The target is the toxin HigB-2 from Omnitrophica bacterium RIFCSPHIGHO2_02_FULL_51_18.

Target sequence: MQFIETTVFTKLICELLSEKEYWGLQTALAGNPKAGDLIPGGRGLRKIRWRSGKKGKGKSGGIRVIYYCFSTERLYMIYAYEKSKQGDLTKHQLKVLSAYVVKGVL

Starting nanobody, numbered sequentially along the chain rather than by an antibody scheme: QVQLVEYGGGSVQAGGYLRLSCVASGSTSGINRMGWYRQAPGKERELVASINNRGGIDYADSVKGRFTISRDNAKNTVYLQMNSLKPEDTAVYYCAALTKGRIQILYWGQGTQVTVSS

Co-folded model of the target and the binder:
């Protein structure tokens, strides 16, 4: 199973999850690559909820991870954000992230 | 490519002990985290213990105080000392390894059976 990170994802995930928590997410996705919900209009992007135990985040600490399941053996880790700071992706963000997947994956 | 081979599985009575080892071979320099998962019949694979290159260790609550994970970097080997074994510990134990970098690859071993009789 490959987890291919965008540059922005790498920075965000280090801020949002501990190494342990990210390992937990990766192994959960390895067991079920399609665990995340398809995002309407996302051209195959999926959103999965994950909890952060980082200081100040553990109590309200839902994060959203945006990824693309290319195959059962290859996931593209695209974006991440805190639920408390953002409910859903904006239409602009979704358009940009979807375009990266189309150009970078295909 | 990384290959993982588990050793040390077997049958033991409750209260006994076993020591598992997992030997990594191939392109092992990129490995950041290694660990043990287990799967009992009809259940999902679950974390037992993991260790990273910086000595960070994690245990499942169900094994804390009974199991100890350790690593021998010179041999690319991770160990799981299992003490005070219970019938509930009966499972296939899988070694896992995760590489570091922008492309991270998760590898699994073939598994080794551990059976704990009451």
């Amino acid at each position: 199973m490959q987890f291919i990170e965008t540059t922005v994802f790498t920075k965000l995930i280090c801020e949002l999850l501990s190494e342990k928590e990210y390992w937990g997410l990766q192994t959960a996705l390895a067991g079920n690559p399609k665990a995340g919900d398809l995002i309407p209009g996302g051209r195959g992007l999926r959103k999965i909820r994950w909890r952060s135990g980082k200081k100040g985040k553990g109590k309200s600490g839902g994060i959203r991870v945006i990824y693309y399941c290319f195959s059962t053996e290859r996931l593209y880790m695209i974006y991440a954000y805190e639920k408390s700071k953002q409910g859903d992706l904006t239409k602009h963000q979704l358009k940009v992230l979807s375009a990266y997947v189309v150009k970078g994956v295909l | 490519q990384v290959q993982l081979v588990e050793y040390g599985g077997g049958s033991v009575q409750a209260g006994g002990y076993l020591r598992l080892s997992c030997v990594a071979s191939g392109s092992t320099s990129g490995i950041n985290r290694m660990g043990w998962y287990r799967q009992a019949p009809g259940k999902e694979r679950e974390l037992v213990a993991s260790i990273n290159n910086r000595g960070g260790i994690d245990y499942a609550d169900s094994v804390k105080g009974r199991f100890t994970i350790s690593r021998d970097n010179a041999k690319n080997t991770v160990y799981l000392q299992m003490n005070s074994l219970k019938p509930e510990d009966t499972a296939v134990y899988y070694c896992a390894a995760l590489t570091k970098g922008r492309i991270q690859i998760l590898y699994w071993g073939q598994g080794t059976q551990v059976t704990v009789s009451s």

All structures and outcomes here are computed, so every statement about binding is a prediction rather than a measurement.

## Step 1: Q104S

Q104S, in the nanobody's CDR3, leaves predicted affinity essentially unchanged. Serine keeps the main-chain hydrogen bond to target F3 and the bond to target Q26, but gives up glutamine's bond to target E5, which therefore seems dispensable. Elsewhere, nanobody S50 settles against target W23. The starting design remains the baseline.

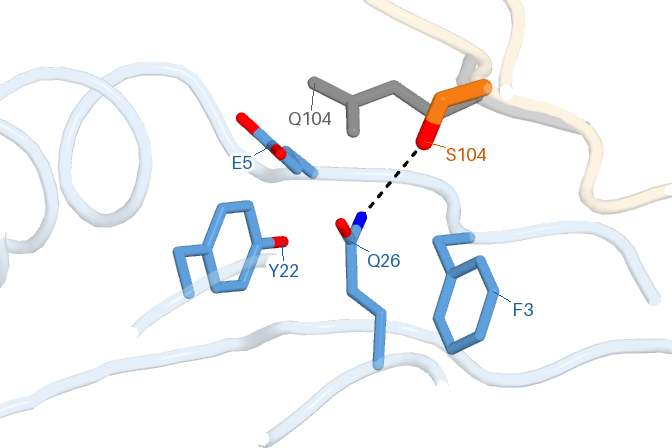
Q104S beside target F3, E5, Y22 and Q26, with the old side chain in gray, the new one in orange and target residues in blue. Each close-up shows one of several predicted models, with close polar atoms joined by dashes; the text goes by what most predictions agree on, which may be fewer bonds.

## Step 2: I105R/L106N

With I105R/L106N in CDR3, the modelled interface deteriorates sharply. In the baseline, I105 rests against target Q2, while L106 lies against target W23 and bonds to M1 through the main chain. The variant cannot be placed reliably. Losing nonpolar cover for W23 is a plausible cost, but the two changes cannot be separated, and both are dropped.

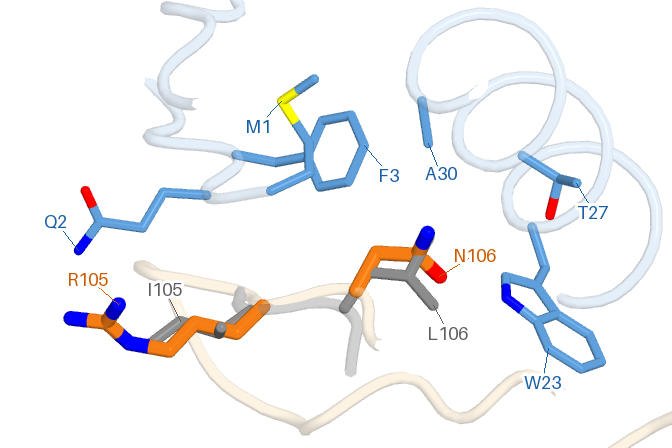
I105R/L106N with target M1, Q2, F3, W23, T27 and A30.

## Step 3: S50R

S50R is expected to be a weaker binder and is not kept. The CDR2 serine only grazes target W23, and the arginine variant has no dependable modelled position. There may be too little room beside the tryptophan for a long, charged side chain.

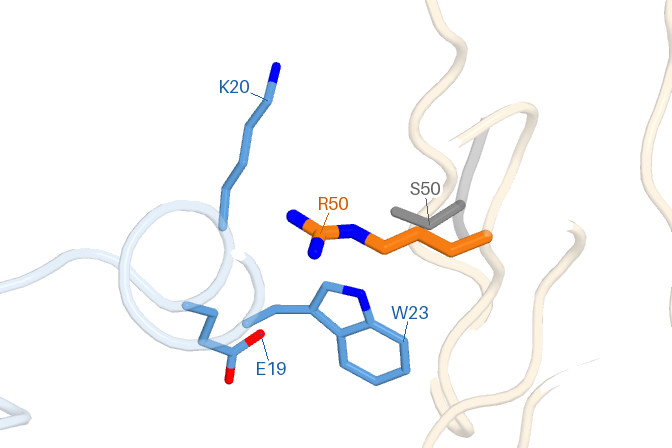
S50R near target E19, K20 and W23.

## Step 4: N52H/I105L

N52H/I105L scores far below the baseline. N52 in CDR2 lies against target E19 and hydrogen-bonds to it, and I105 touches target Q2. The variant's binding geometry is too uncertain to show what replaces these contacts. A histidine ring might disturb the fit at E19, although the leucine could also be responsible. Neither change is retained.

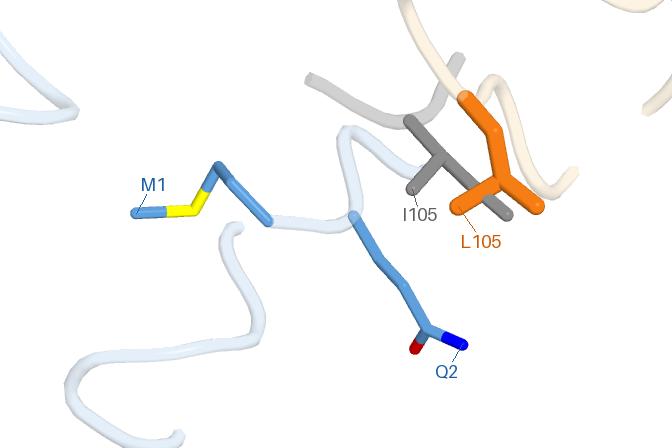
The I105L change beside target M1 and Q2.

## Step 5: D58S

Predicted affinity holds level with D58S in CDR2. Aspartate forms a salt bridge with target K20, whereas serine merely rests against the lysine. The charge pair apparently adds little, perhaps because water competes well for both partners. The baseline keeps D58.

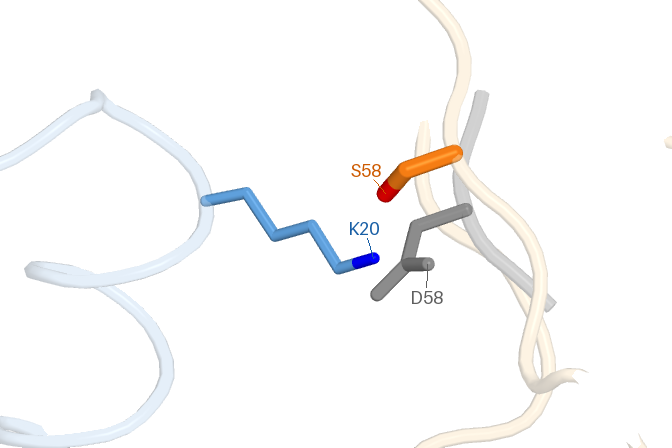
D58S next to target K20.

## Step 6: Q104R

Q104R is predicted to destabilize the complex. Glutamine bonds to target F3 through the main chain and also to E5 and Q26, but the arginine variant yields no trustworthy arrangement. Since serine is tolerated here, arginine's length or charge may be the obstacle, despite the acidic E5 nearby. The change is discarded.

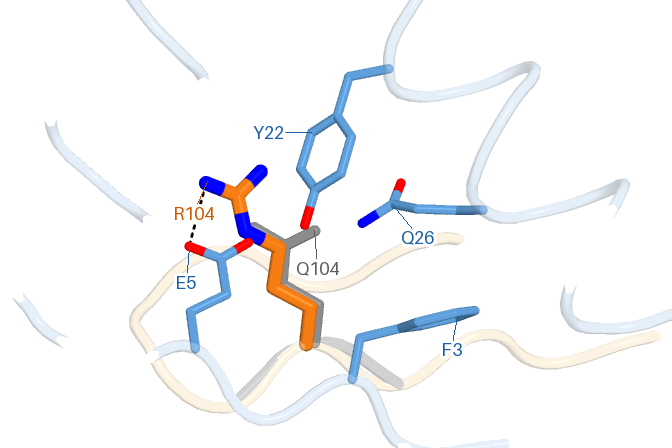
Q104R among target F3, E5, Y22 and Q26.

## Step 7: I105N

The modelled interface improves with I105N. A simple contact with target Q2 becomes a hydrogen bond, suggesting that an amide suits this polar neighbor better than a hydrocarbon does. Nanobody A96 also meets target W23, while the bond from N32 to target E19 and the salt bridge from D58 to target K20 disappear. I105N enters the baseline.

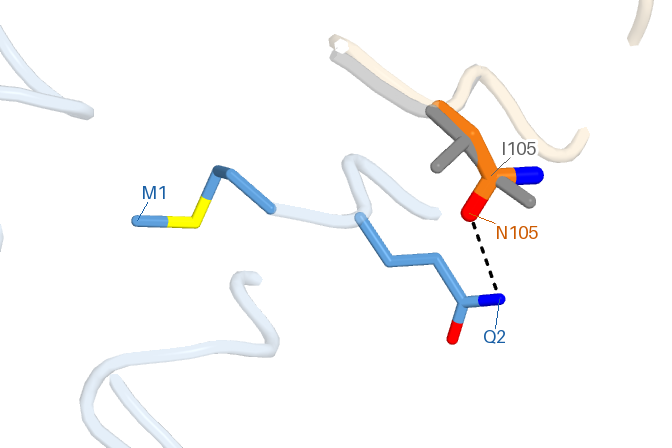
I105N alongside target M1 and Q2.

## Step 8: G101E

Predicted affinity is much lower with G101E, and the change is rejected. This CDR3 glycine only brushes target E5, and the glutamate variant cannot be docked with any certainty. A negative charge near E5 may be repelled, or the loop may need a backbone shape that favors glycine.

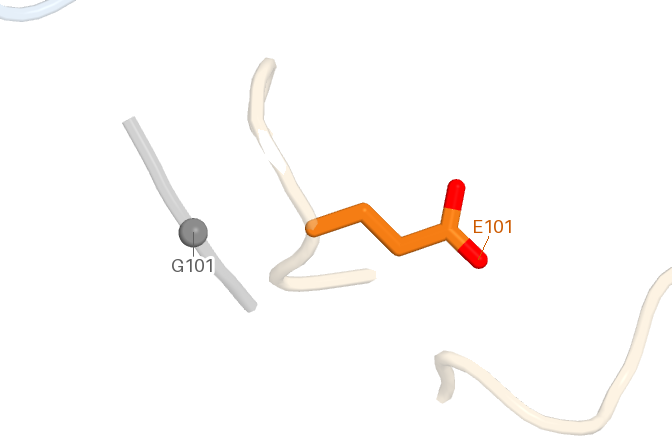
G101E, with no target residue close enough to be drawn.

## Step 9: R102Y

R102Y, in CDR3, scores about even with the baseline. The main-chain bond to target E5 survives, while the side chain moves from E5 to lie against target T7 and T10. In CDR1, N32 regains its bond to target E19, and R33 draws against the same residue. These contacts bring no net gain, which suggests that the backbone matters most at position 102. Arginine stays.

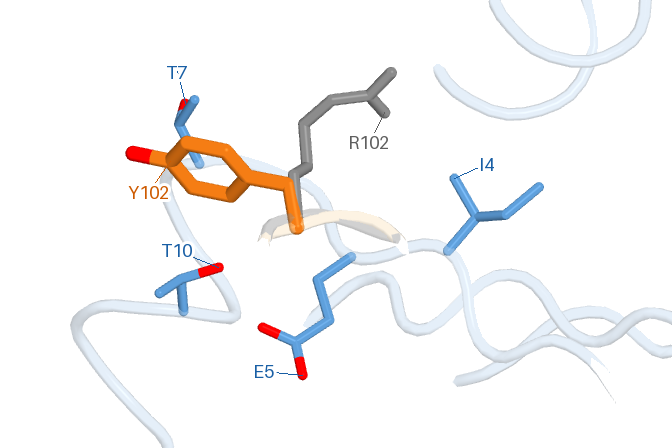
R102Y with target I4, E5, T7 and T10.

## Step 10: I57L

I57L is expected to be a stronger binder and becomes the baseline. The CDR2 isoleucine has no lasting contact with the target, and leucine only skims target K20, so direct contact hardly explains the gain. Nanobody N32 bonds to target E19 and N52 fits against it, hinting that the change helps seat the neighboring loops.

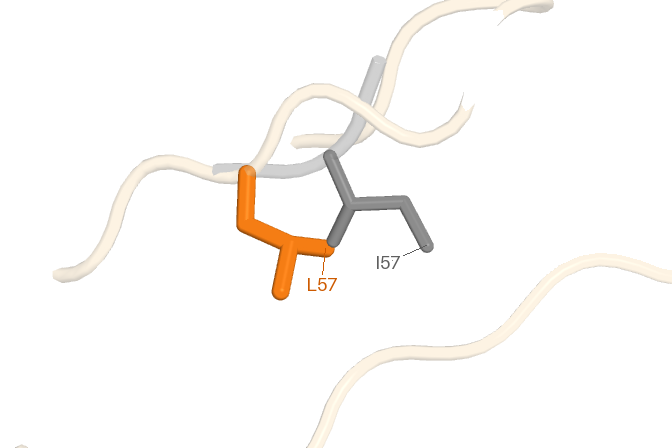
I57L, with no target residue within drawing range.

## Step 11: D58Q

D58Q is predicted to stabilize the complex and is carried forward. Both residues lie against target K20, with no salt bridge in this baseline. Nanobody R33 gains close contact with target E19 as N52 loses it. Given that serine makes no difference in step 5, removing the charge is probably not enough; glutamine's longer polar side chain may fit better along the lysine.

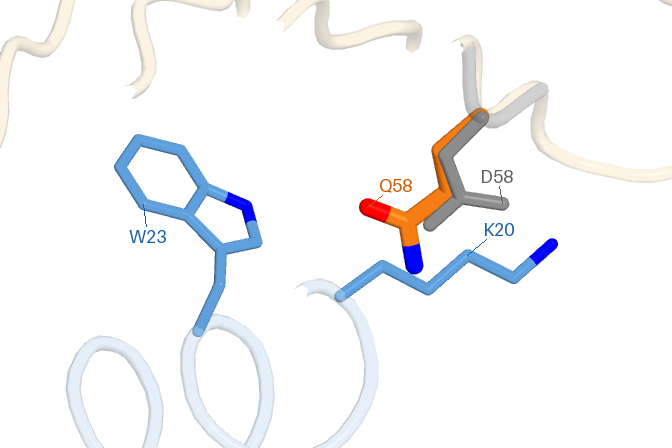
D58Q near target K20 and W23.

## Step 12: G101D

G101D falls far below the baseline in predicted affinity. Aspartate makes no stable contact where glycine lightly touches target E5. The nanobody also loses hydrogen bonds from N32 to target E19, from the R102 main chain to E5, and from N105 to Q2. As with glutamate, either charge repulsion or an altered loop shape could be the cause. Glycine is retained.

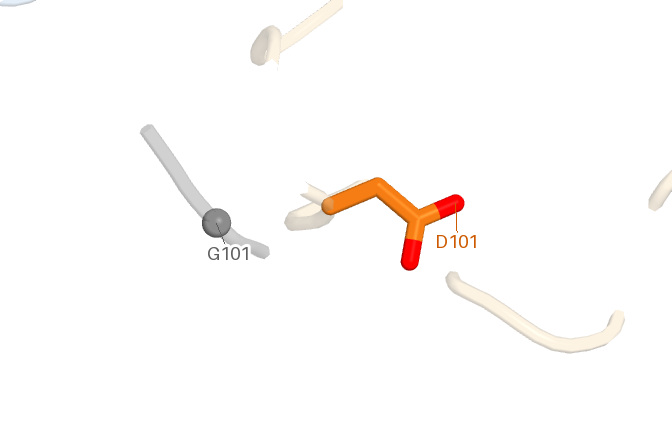
G101D, with no target residue near enough to appear.

## Step 13: L98I/R102Y

L98I/R102Y has no clear effect on the modelled interface. In CDR3, isoleucine preserves leucine's contacts with target W23 and Q26 and adds F3. Tyrosine again keeps the main-chain bond to target E5 and reaches T7 and T10. R102Y is also neutral alone in step 9, so the two aliphatic residues seem roughly interchangeable at position 98. The baseline is unchanged.

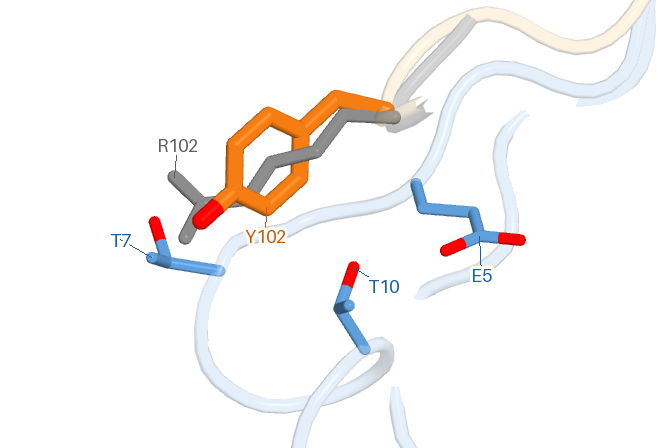
The R102Y change beside target E5, T7 and T10.

## Step 14: N32K

N32K is expected to bind about as well as the baseline. The CDR1 asparagine's hydrogen bond to target E19 is lost, and lysine finds no steady partner despite its complementary charge. Nanobody I103 also slips away from target Q2. The bond at position 32 appears to be optional, but N32 stays.

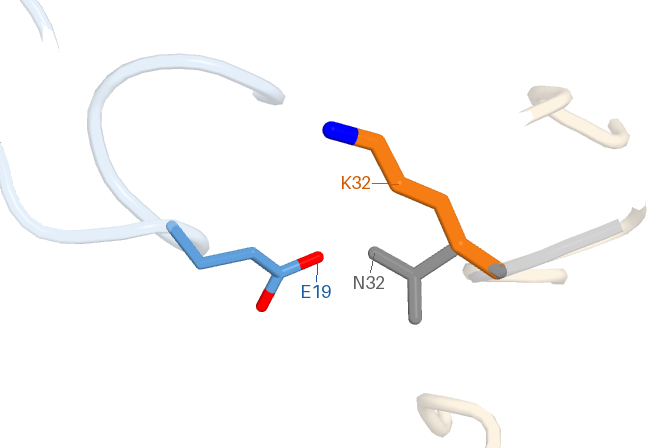
N32K near target E19.

## Step 15: L98F

L98F is predicted to destabilize the complex severely and is set aside. Leucine nestles against target W23 and Q26, whereas the phenylalanine variant has no credible modelled placement. With isoleucine tolerated in step 13, the likely problem is a rigid aromatic ring too large for this space.

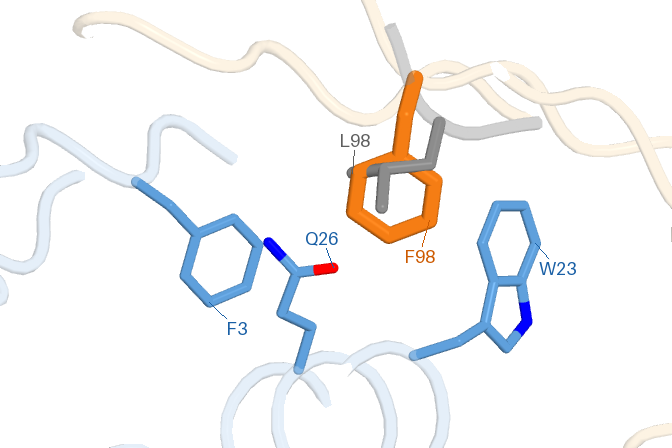
L98F with target F3, W23 and Q26.

## Step 16: G56S/Q104S

Predicted affinity is higher with G56S/Q104S, and both changes join the baseline. In CDR2, S56 lightly touches target K20, which glycine does not steadily reach, and the L57 backbone now hydrogen-bonds to that lysine. S104 keeps the bonds to target F3 and Q26 but not E5. Nanobody N105 trades its bond to target Q2 for simple contact, and L106 leaves F3. Q104S alone is neutral in step 1, which points toward G56S, but the baseline differs here and neither change can take sole credit.

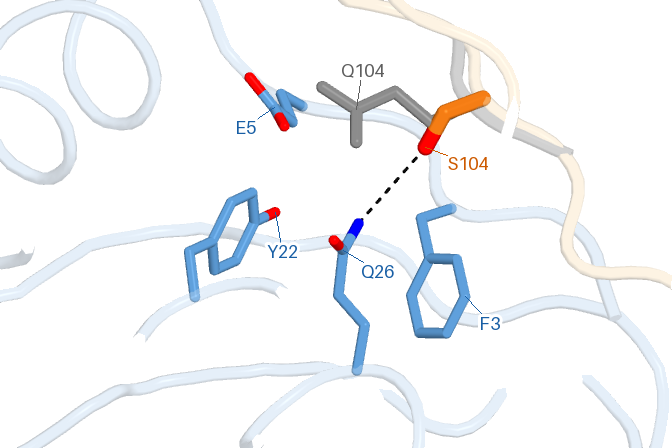
The Q104S change among target F3, E5, Y22 and Q26.

## Step 17: S50T

The modelled interface deteriorates with S50T, so serine remains. Both side chains sit against target W23, but nanobody R102 loses a hydrogen bond to the backbone of target E5. Together with S50R, this suggests a tight site where even an added methyl group can shift the fit.

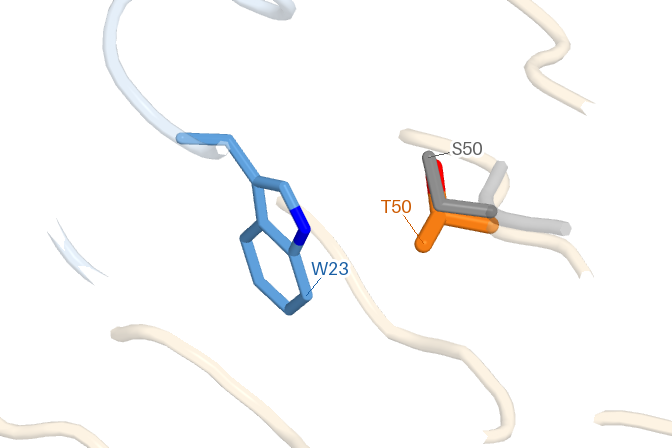
S50T against target W23.

## Step 18: R33W

R33W is expected to be a weaker binder and is not adopted. Like the CDR1 arginine, tryptophan spans target E19, K20 and W23, but it cannot form the salt bridge to E19. Nanobody R54 pairs with E19 instead, without making up the difference. Position 33 seems to need positive charge as well as bulk.

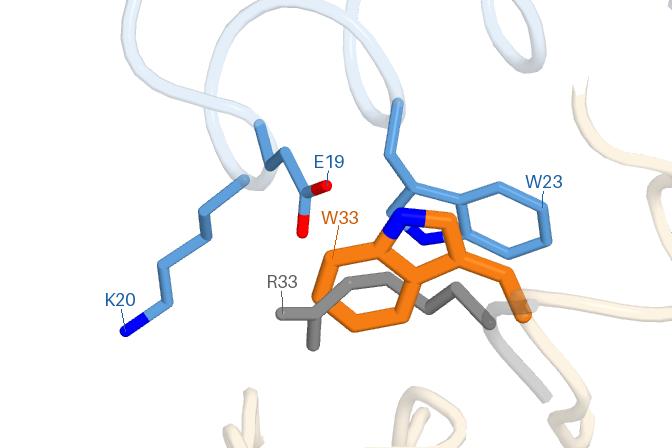
R33W across target E19, K20 and W23.

## Step 19: Q58V

Q58V scores below the baseline. Valine still touches target K20, but the L57 backbone loses its bond to that lysine, and a restored bond from N105 to target Q2 does not compensate. The short, branched side chain may support this CDR2 arrangement less well than glutamine, which is kept.

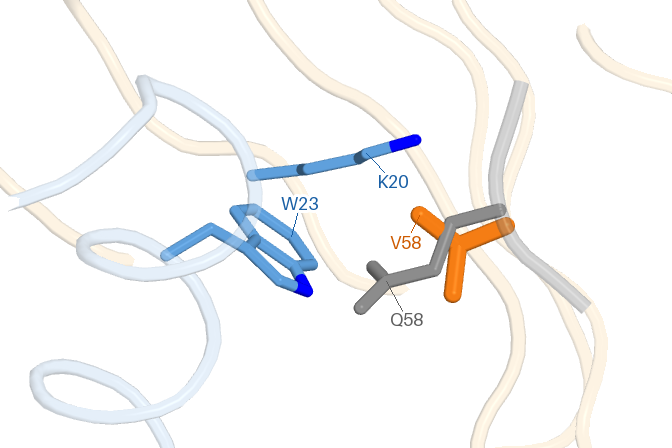
Q58V beside target K20 and W23.

## The final design

The best design is the baseline from step 16, carrying G56S/I57L/D58Q/Q104S/I105N. It is expected to be a much stronger binder than the starting nanobody, and its interface is modelled with confidence.

Final sequence: QVQLVEYGGGSVQAGGYLRLSCVASGSTSGINRMGWYRQAPGKERELVASINNRGSLQYADSVKGRFTISRDNAKNTVYLQMNSLKPEDTAVYYCAALTKGRISNLYWGQGTQVTVSS

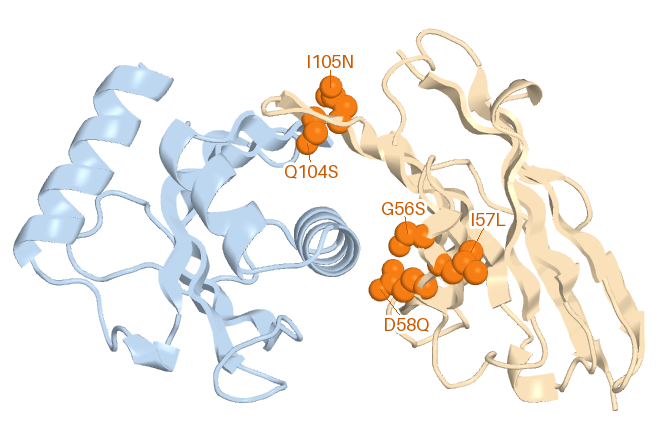
The whole final complex, with the target in pale blue, the nanobody in pale orange and side chains that differ from the start as orange spheres.

## What the predictions favor

Along the target's first strand, the predictions favor main-chain pairing with CDR3: nanobody positions 102, 104 and 106 bond to target E5, F3 and M1, while I103 covers Q2 and I4. Position 102 accepts arginine or tyrosine, position 104 serine or glutamine, and position 105 does better with asparagine than isoleucine.

On the helical surface, target W23 is the hub, surrounded by nanobody R33, Y37, S50, A96, L98 and L106. Framework Y37 hydrogen-bonds to target W23 and T27, and W108 also rests on T27. Close fit matters here, with a small serine favored at 50 and leucine or isoleucine at 98. Target E19 is well served by a salt bridge from R33, alongside a hydrogen bond from N52. Target K20 needs no acidic partner; the favored arrangement is S56, L57 and Q58, with a backbone bond to the lysine.

The predictions argue against acidic residues in place of G101, arginine at 104, larger side chains at 50, phenylalanine at 98, tryptophan at 33 and valine at 58. I105R/L106N and N52H/I105L are also best avoided, although the responsible change in each pair is unresolved.